An arginine on a beta strand sat in the middle of this site, with small hydrophobic residues and threonines nearby and more positive charge around the edges. The target was a DUF2188 domain-containing protein from Pseudomonadaceae, and the binder was a nanobody. All structures and binding outcomes here were computed rather than measured.

Target sequence: MAELTVRVRCASGGLYVATIPGTKHRATSTQDSRAAARAVARKLYEGAESITATLFSHDGTDVELWHCQVEVE

Starting nanobody: EVQLVESGGGLVKPGGSLRLSCAASGFTLSETANLWFRQAPGKEREFVSAIESPDNIDYADSVKGRFTISRDNAKNSLYLQMNSLRAEDTAVYYCVTFYNNDYFERYYWGQGTLVTVSS

Predicted structure:
């Protein structure tokens, strides 16, 4: 099992953009922050069987921090 | 220097079509996520469409089926084909790019191009 932190920001009008600190990976979703976080985690762990994303922190900015747990077969 | 220059806005009747163009310079467009946003007078900016990669294209519900985002990598340009235009599509349209690497992330905005949909 792998773990990572994902940054998610909502661009105005309902687009969620997720990035992984220390990499060039990004993903977008129109669904919600969790969907964006899972999408970018899957780009890093392409063989992922499951990805659990949990909101970890929300500071005074528009950036959320999500903790992702990745199970890879 | 990073620049995004929109063009193709104008006045069009309801039901008509316009094609917006965005010429990028100072960076390679395909290495970034490319977006269209719009802002109507007195309203907040809203998301219209994005192409994050050839396999990840998104549209706002209000434009889905009517607008098509595309990219021409040879010309380093982003496009928005707008069909079946309505009065509520009247806005300044912005070309936007989201750049990220292993160190930082940043949005870059164009100057905007005005689209007016009116009888």
């Amino acid at each position: 099992m792998a773990e990572l932190t994902v940054r998610v920001r909502c661009a105005s009008g309902g687009l969620y953009v997720a990035t992984i600190p220390g990499t060039k990976h990004r993903a977008t979703s129109t669904q919600d922050s969790r969907a964006a976080a899972r999408a970018v985690a899957r780009k890093l762990y392409e063989g992922a069987e499951s990805i659990t994303a949990t909101l970890f922190s929300h500071d005074g900015t528009d950036v959320e921090l999500w903790h992702c747990q990745v199970e890879v077969e | 220097e990073v620049q995004l220059v929109e063009s193709g806005g104008g006045l069009v009747k309801p039901g008509g079509s316009l094609r917006l163009s965005c010429a990028a310079s100072g960076f390679t467009l395909s290495e970034t996520a490319n977006l269209w946003f719009r802002q109507a007078p007195g309203k907040e900016r809203e998301f219209v469409s994005a192409i994050e990669s050839p396999d990840n294209i998104d549209y706002a519900d209000s434009v889905k089926g009517r607008f098509t985002i595309s990219r021409d990598n040879a010309k380093n340009s982003l496009y928005l084909q707008m069909n079946s235009l309505r009065a509520e599509d009247t806005a300044v349209y912005y070309c936007v790019t989201f750049y990220n690497n292993d160190y930082f992330e940043r949005y870059y905005w164009g100057q905007g191009t005005l689209v007016t949909v009116s009888s």

Numbering runs sequentially along each chain, without an antibody scheme. The arginine was the target's R26, and at the start all three of the nanobody's CDR loops touched it. Each variant was made from the best design so far, called the parent. Edits always name binder residues.

The first variant, N56->H/D58->Y, changed two CDR2 residues that hydrogen-bonded to the target's T28, with D58 also resting on T30. It ranked worse than the parent, and its binding mode was uncertain. The rings may have fitted poorly where short polar side chains had met the threonine.

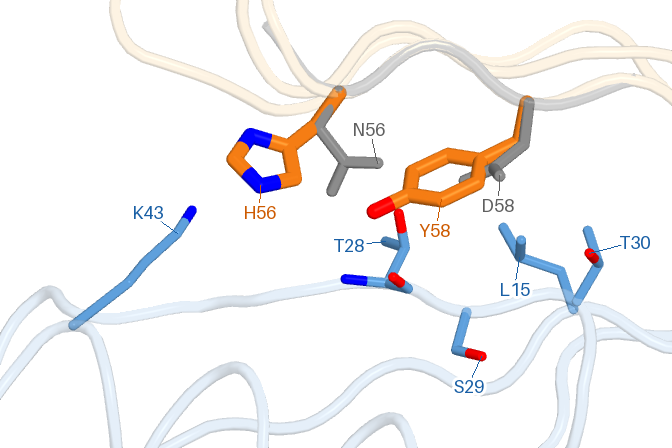
N56->H/D58->Y overlaid on the parent's pose near target T28 and T30, with old side chains in gray, new ones in orange and target residues in blue. Here and below, any dashes link polar atoms that lie close in one sampled model; the text goes by what most predictions agree on, which may be fewer bonds.

A33->L/F98->M altered a CDR1 alanine that lay against the target's R26 and a CDR3 phenylalanine that covered V17, T19 and R26. Predicted affinity increased greatly, and this became the parent. L33 now reached target V17 and T28, while M98 kept only R26. Elsewhere, the binder's E105 and Y107 picked up target R9, and its T32 and E52 gave up some contacts. Leucine plausibly filled space that alanine had left open, taking over V17 from the phenylalanine, though neither edit was tested alone.

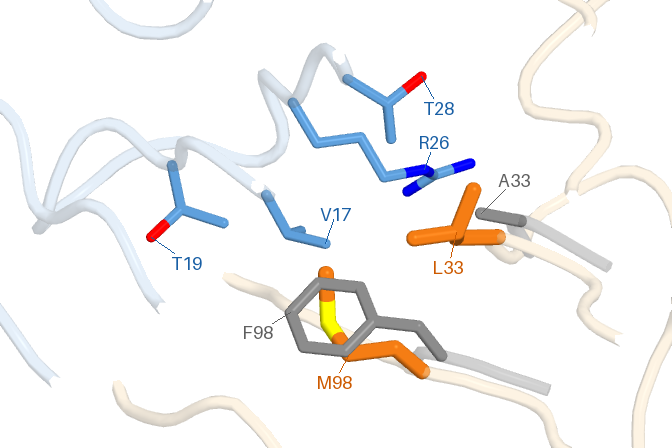
A33->L/F98->M beside target V17, T19, R26 and T28.

In S30->K/Y107->E, the CDR1 serine had no consistent partner, while the CDR3 tyrosine leaned on the target's R9. The variant was predicted to bind much more weakly and gave no reliable complex. Glutamate can pair with arginine, but it may have been a poor substitute for a broad ring. The added lysine could also have contributed.

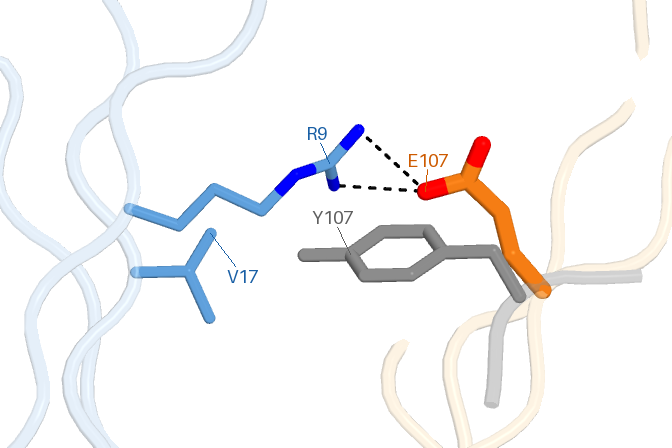
Y107->E with target R9 and V17.

N100->Y replaced a CDR3 asparagine that nestled against target T19, K24 and R26, hydrogen-bonding to R26 and to the backbone of K24 and H25. This single edit was expected to reduce affinity sharply. The nanobody could no longer be placed with confidence, probably because tyrosine could not reproduce the small amide's close bonds to the backbone.

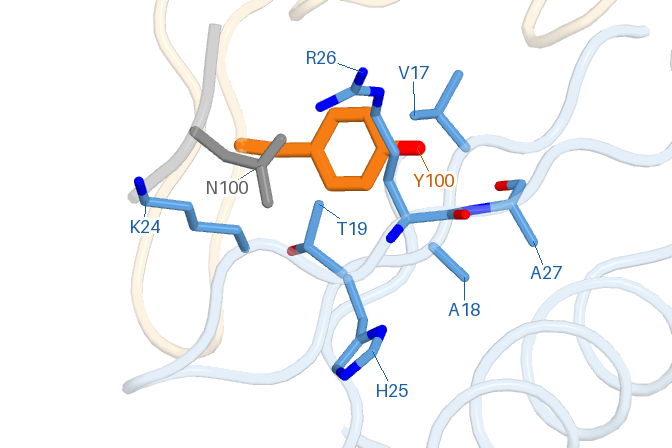
N100->Y overlaid on the parent's pose among target T19, K24, H25 and R26.

Next came L33->H/E105->D. The leucine touched target V17 and T28, and the CDR3 glutamate formed salt bridges with R7 and R9 and a hydrogen bond with T19. The pair ranked far worse, leaving no trustworthy structure. Histidine brought polarity to a hydrophobic contact and aspartate shortened the acid's reach, so either could have been responsible.

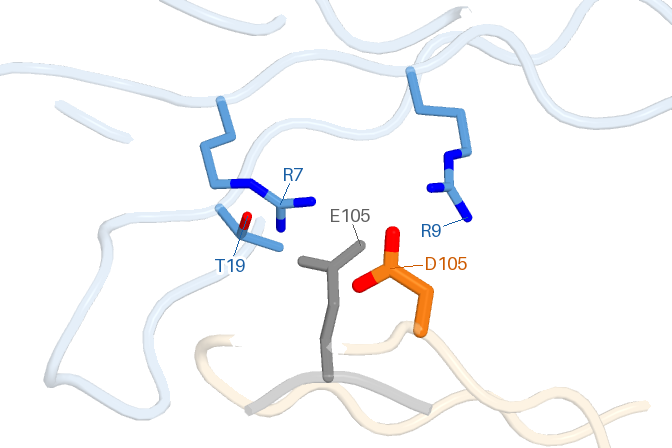
E105->D with target R7, R9 and T19.

E52->W/Y107->E exchanged a CDR2 glutamate, salt-bridged to target R26 and K43, along with the tyrosine on R9. Predicted affinity fell steeply, and no clear binding mode emerged. A bulky, neutral tryptophan could not keep those salt bridges, but its cost could not be separated from that of losing the tyrosine.

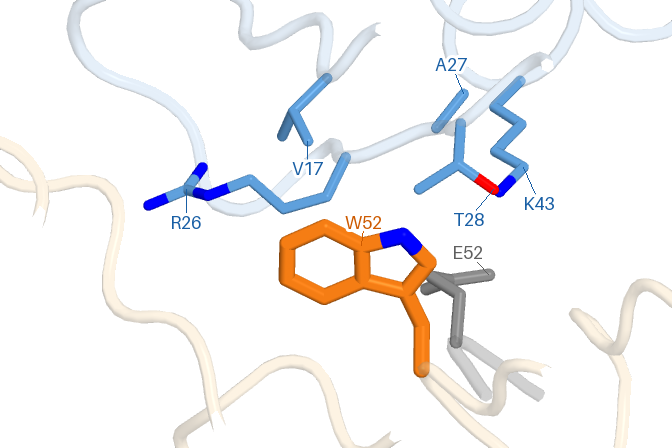
E52->W near target R26, A27, T28 and K43.

L35->D/D58->T involved a CDR1 leucine that only grazed the target's L15 and the aspartate that, in this parent, touched L15 and T30 and bonded to T28. The variant was expected to bind far more weakly, with its position on the target unresolved. Placing a charge beside hydrophobic L15 was one likely penalty, and disturbing the bond to T28 another.

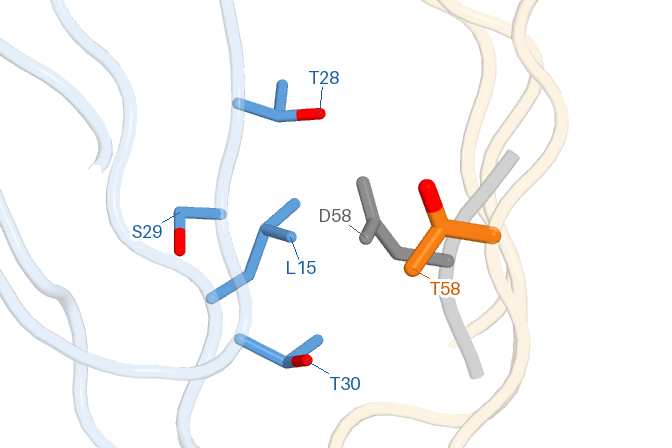
D58->T beside target L15, T28 and T30.

L33->Q changed only the leucine lying on target V17 and T28. It ranked far worse and yielded no dependable pose. Glutamine is close to leucine in size, which suggested that a polar tip was unwelcome against the valine.

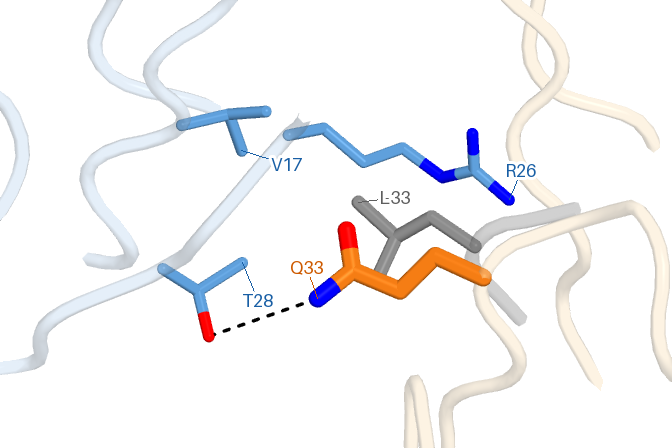
L33->Q with target V17, R26 and T28.

N56->D/D102->V added an acid in CDR2, where asparagine bonded to target T28, and removed one in CDR3, where aspartate touched G22. Predicted affinity was essentially unchanged, so the parent stayed. D56 merely brushed target T28 and K43, while V102 lay against G22 and T23. Both positions may have been tolerant, or a loss at one may have offset a gain at the other.

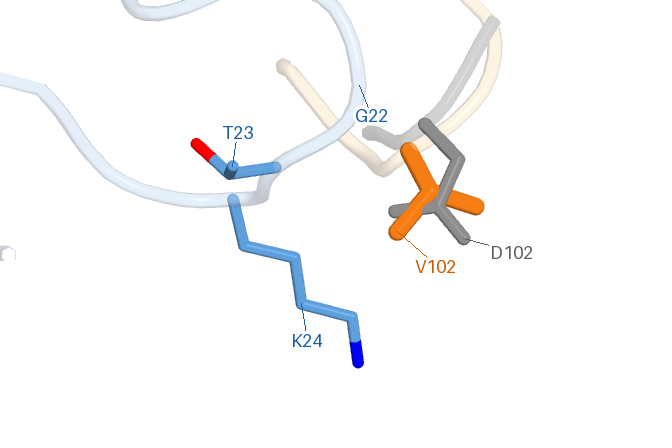
D102->V by target G22, T23 and K24.

N56->K/N101->D paired another replacement of that CDR2 asparagine with an edit to a CDR3 asparagine resting on target K24. The variant was predicted to bind more tightly and became the parent. K56 hydrogen-bonded to both the side chain and backbone of target T28, and D101 stayed on K24. The binder's E52 traded its hold on R26 for contact with A27 and a bond to the T28 backbone. Lysine's reach may have helped, as may an acid near K24, although no salt bridge appeared there.

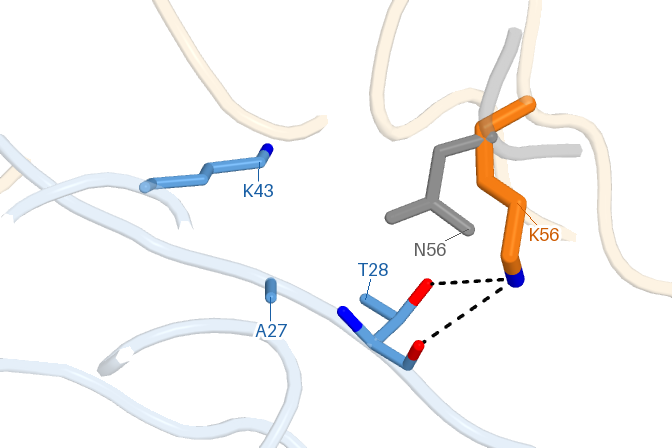
N56->K with target A27, T28 and K43.

D102->E lengthened an acid that now only skimmed the target's loop at G22, T23 and K24. It ranked better and was carried forward. E102 settled against G22 and K24, and the binder's E52 gained a hydrogen bond to the backbone of target A27. With the charge unchanged, the extra methylene probably helped by closing the distance to the loop.

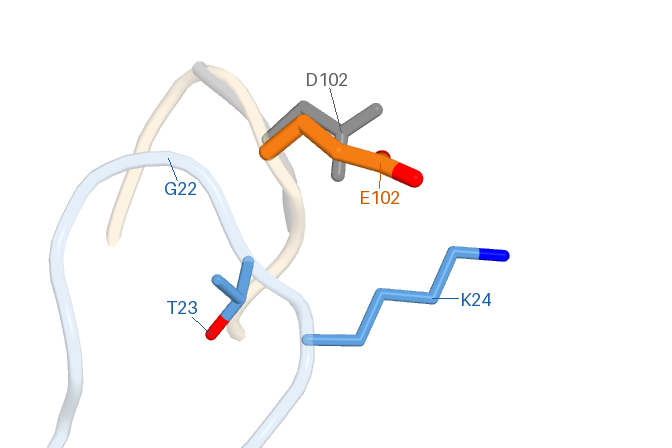
D102->E along target G22, T23 and K24.

L33->D put an acid in place of the leucine on target V17 and T28. A large decrease in predicted affinity followed, with no convincing complex. Aspartate is shorter than leucine and costly to strip of water, so it likely suited this patch poorly despite the nearby target R26.

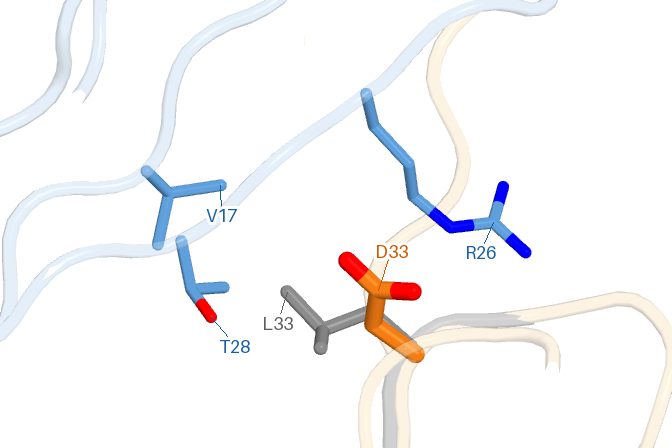
L33->D overlaid on the parent's pose beside target V17, R26 and T28.

N100->F/D101->Y introduced neighboring rings where the asparagine had bonded to target K24, H25 and R26 and the aspartate had touched K24. The edits were expected to reduce affinity. F100 lay on T19 and K24 without those hydrogen bonds, Y101 found no lasting partner, and the binder's E102 came off the target loop. New contacts elsewhere, including those from binder T32 and L33 to R26, apparently did not make up the loss.

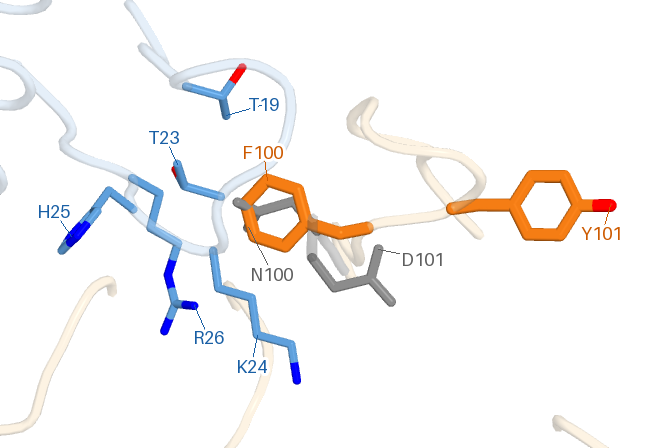
N100->F/D101->Y near target T19, K24, H25 and R26.

A50->D changed a CDR2 alanine in faint contact with the target's L15. The variant ranked far worse and could not be positioned reliably. A faint contact need not mean spare room, and a larger, charged group may have been trapped against the leucine.

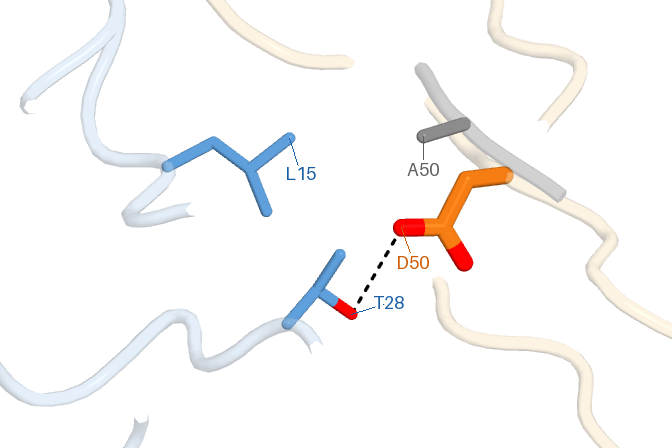
A50->D with target L15 and T28.

D58->Y/N100->R replaced the aspartate bonded to target T28 and the asparagine bonded to K24, H25 and R26. Binding was predicted to be much weaker, and the arrangement of the complex was unclear. Both new side chains were far larger and may have disrupted close polar contacts in separate parts of the site. Arginine also brought positive charge toward target K24 and R26.

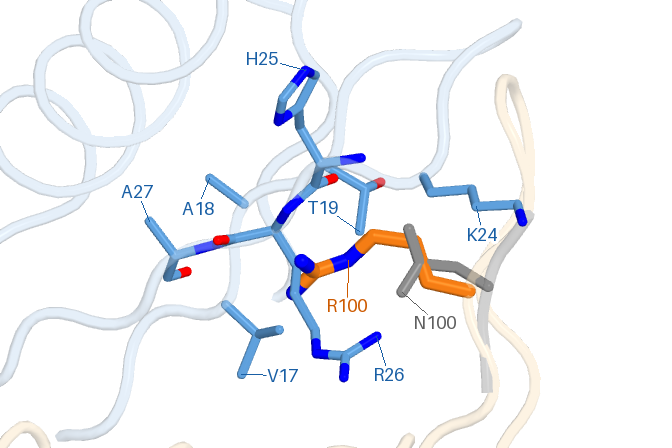
N100->R overlaid on the parent's pose near target T19, K24, H25 and R26.

In E31->R/D58->P, the CDR1 glutamate bonded to target R26 through its own backbone, and the aspartate met L15, T28 and T30. Predicted affinity decreased. R31 preserved the backbone bond, but P58 was left with only glancing contacts, and the binder's K56 lost its bond to the T28 side chain. Proline's inability to replace the aspartate's hydrogen bond was a plausible cause, though the charge reversal at 31 could also have mattered on this basic surface.

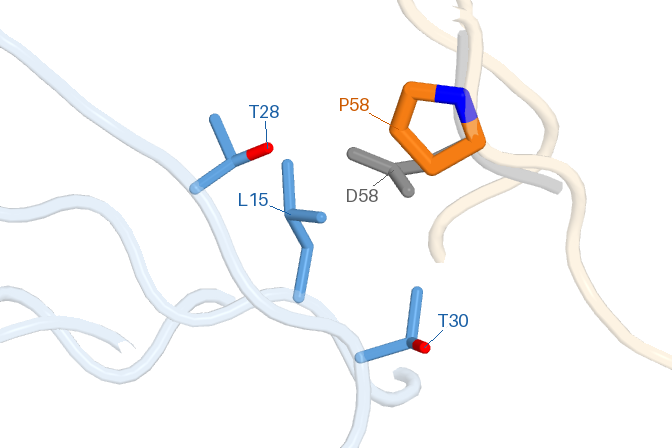
D58->P beside target L15, T28 and T30.

N100->H/D101->Y returned to the CDR3 pair that met the target from K24 to R26. It ranked far worse, and its contacts could not be read with confidence. Histidine can form hydrogen bonds, but its ring may not have placed them where the amide did. The tyrosine's share was unknown.

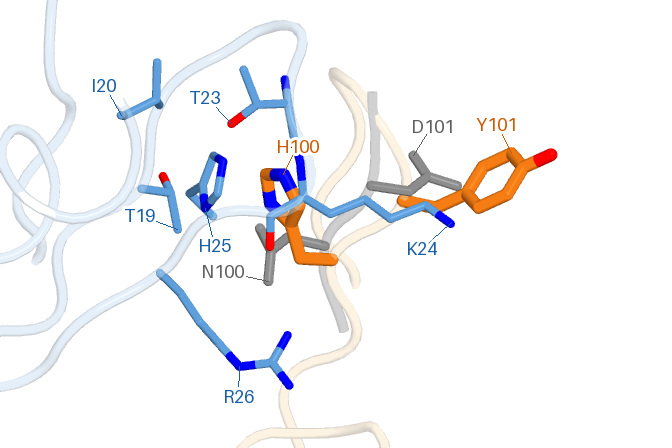
N100->H/D101->Y overlaid on the parent's pose by target T19, K24, H25 and R26.

L33->I swapped the leucine on target V17 and T28 for its isomer. The edit was expected to reduce affinity greatly, and no well-defined complex resulted. Isoleucine is similarly hydrophobic but branches closer to the backbone, so shape seemed to matter here too. The contacts did not explain why the loss was so large.

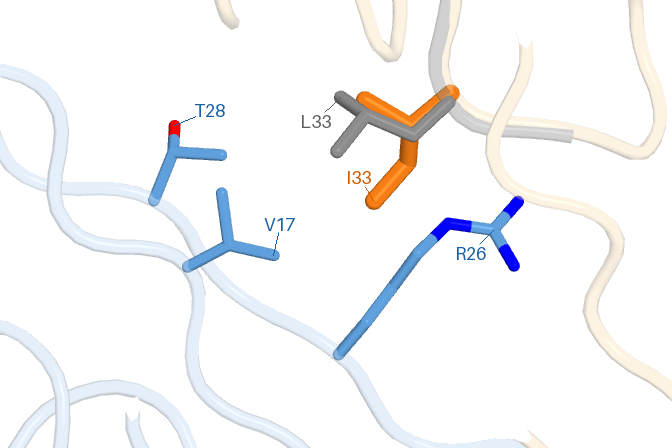
L33->I overlaid on the parent's pose with target V17, R26 and T28.

The best design overall carried A33->L/N56->K/F98->M/N101->D/D102->E. It ranked far better than the start and had a confidently predicted interface.

Final nanobody: EVQLVESGGGLVKPGGSLRLSCAASGFTLSETLNLWFRQAPGKEREFVSAIESPDKIDYADSVKGRFTISRDNAKNSLYLQMNSLRAEDTAVYYCVTMYNDEYFERYYWGQGTLVTVSS

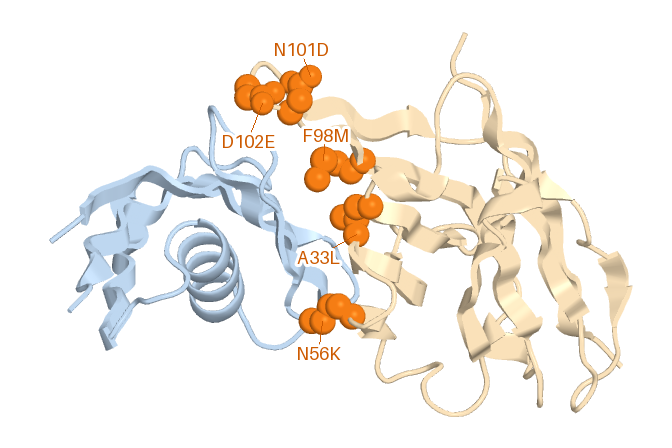
The final complex, with the target in pale blue, the binder in pale orange and side chains that differ from the start as orange spheres.

Against this target, the predictions favored leucine at binder position 33, fitted onto V17 and T28, and asparagine at 100, bonded to R26 and the backbone just before it. They also preferred glutamate to aspartate at 102, where it reached target G22 and K24. Single edits supported each of these choices.

Paired edits gave less direct support to the binder's M98 on R26, K56 and D58 at T28, D101 at K24 and Y107 on R9. The same held for the long acids facing the target's basic residues, E52 at K43 and E105 at R7 and R9. Framework residues F37 and F47 covered the target around A11 to L15 but were never varied.

The predictions disfavored polar or beta-branched replacements at binder position 33, rings or arginine at 100, and every variant that gave up D58. Although the site was positively charged, they also disfavored new acids beside the target's L15 and V17, where well-fitted nonpolar side chains ranked better.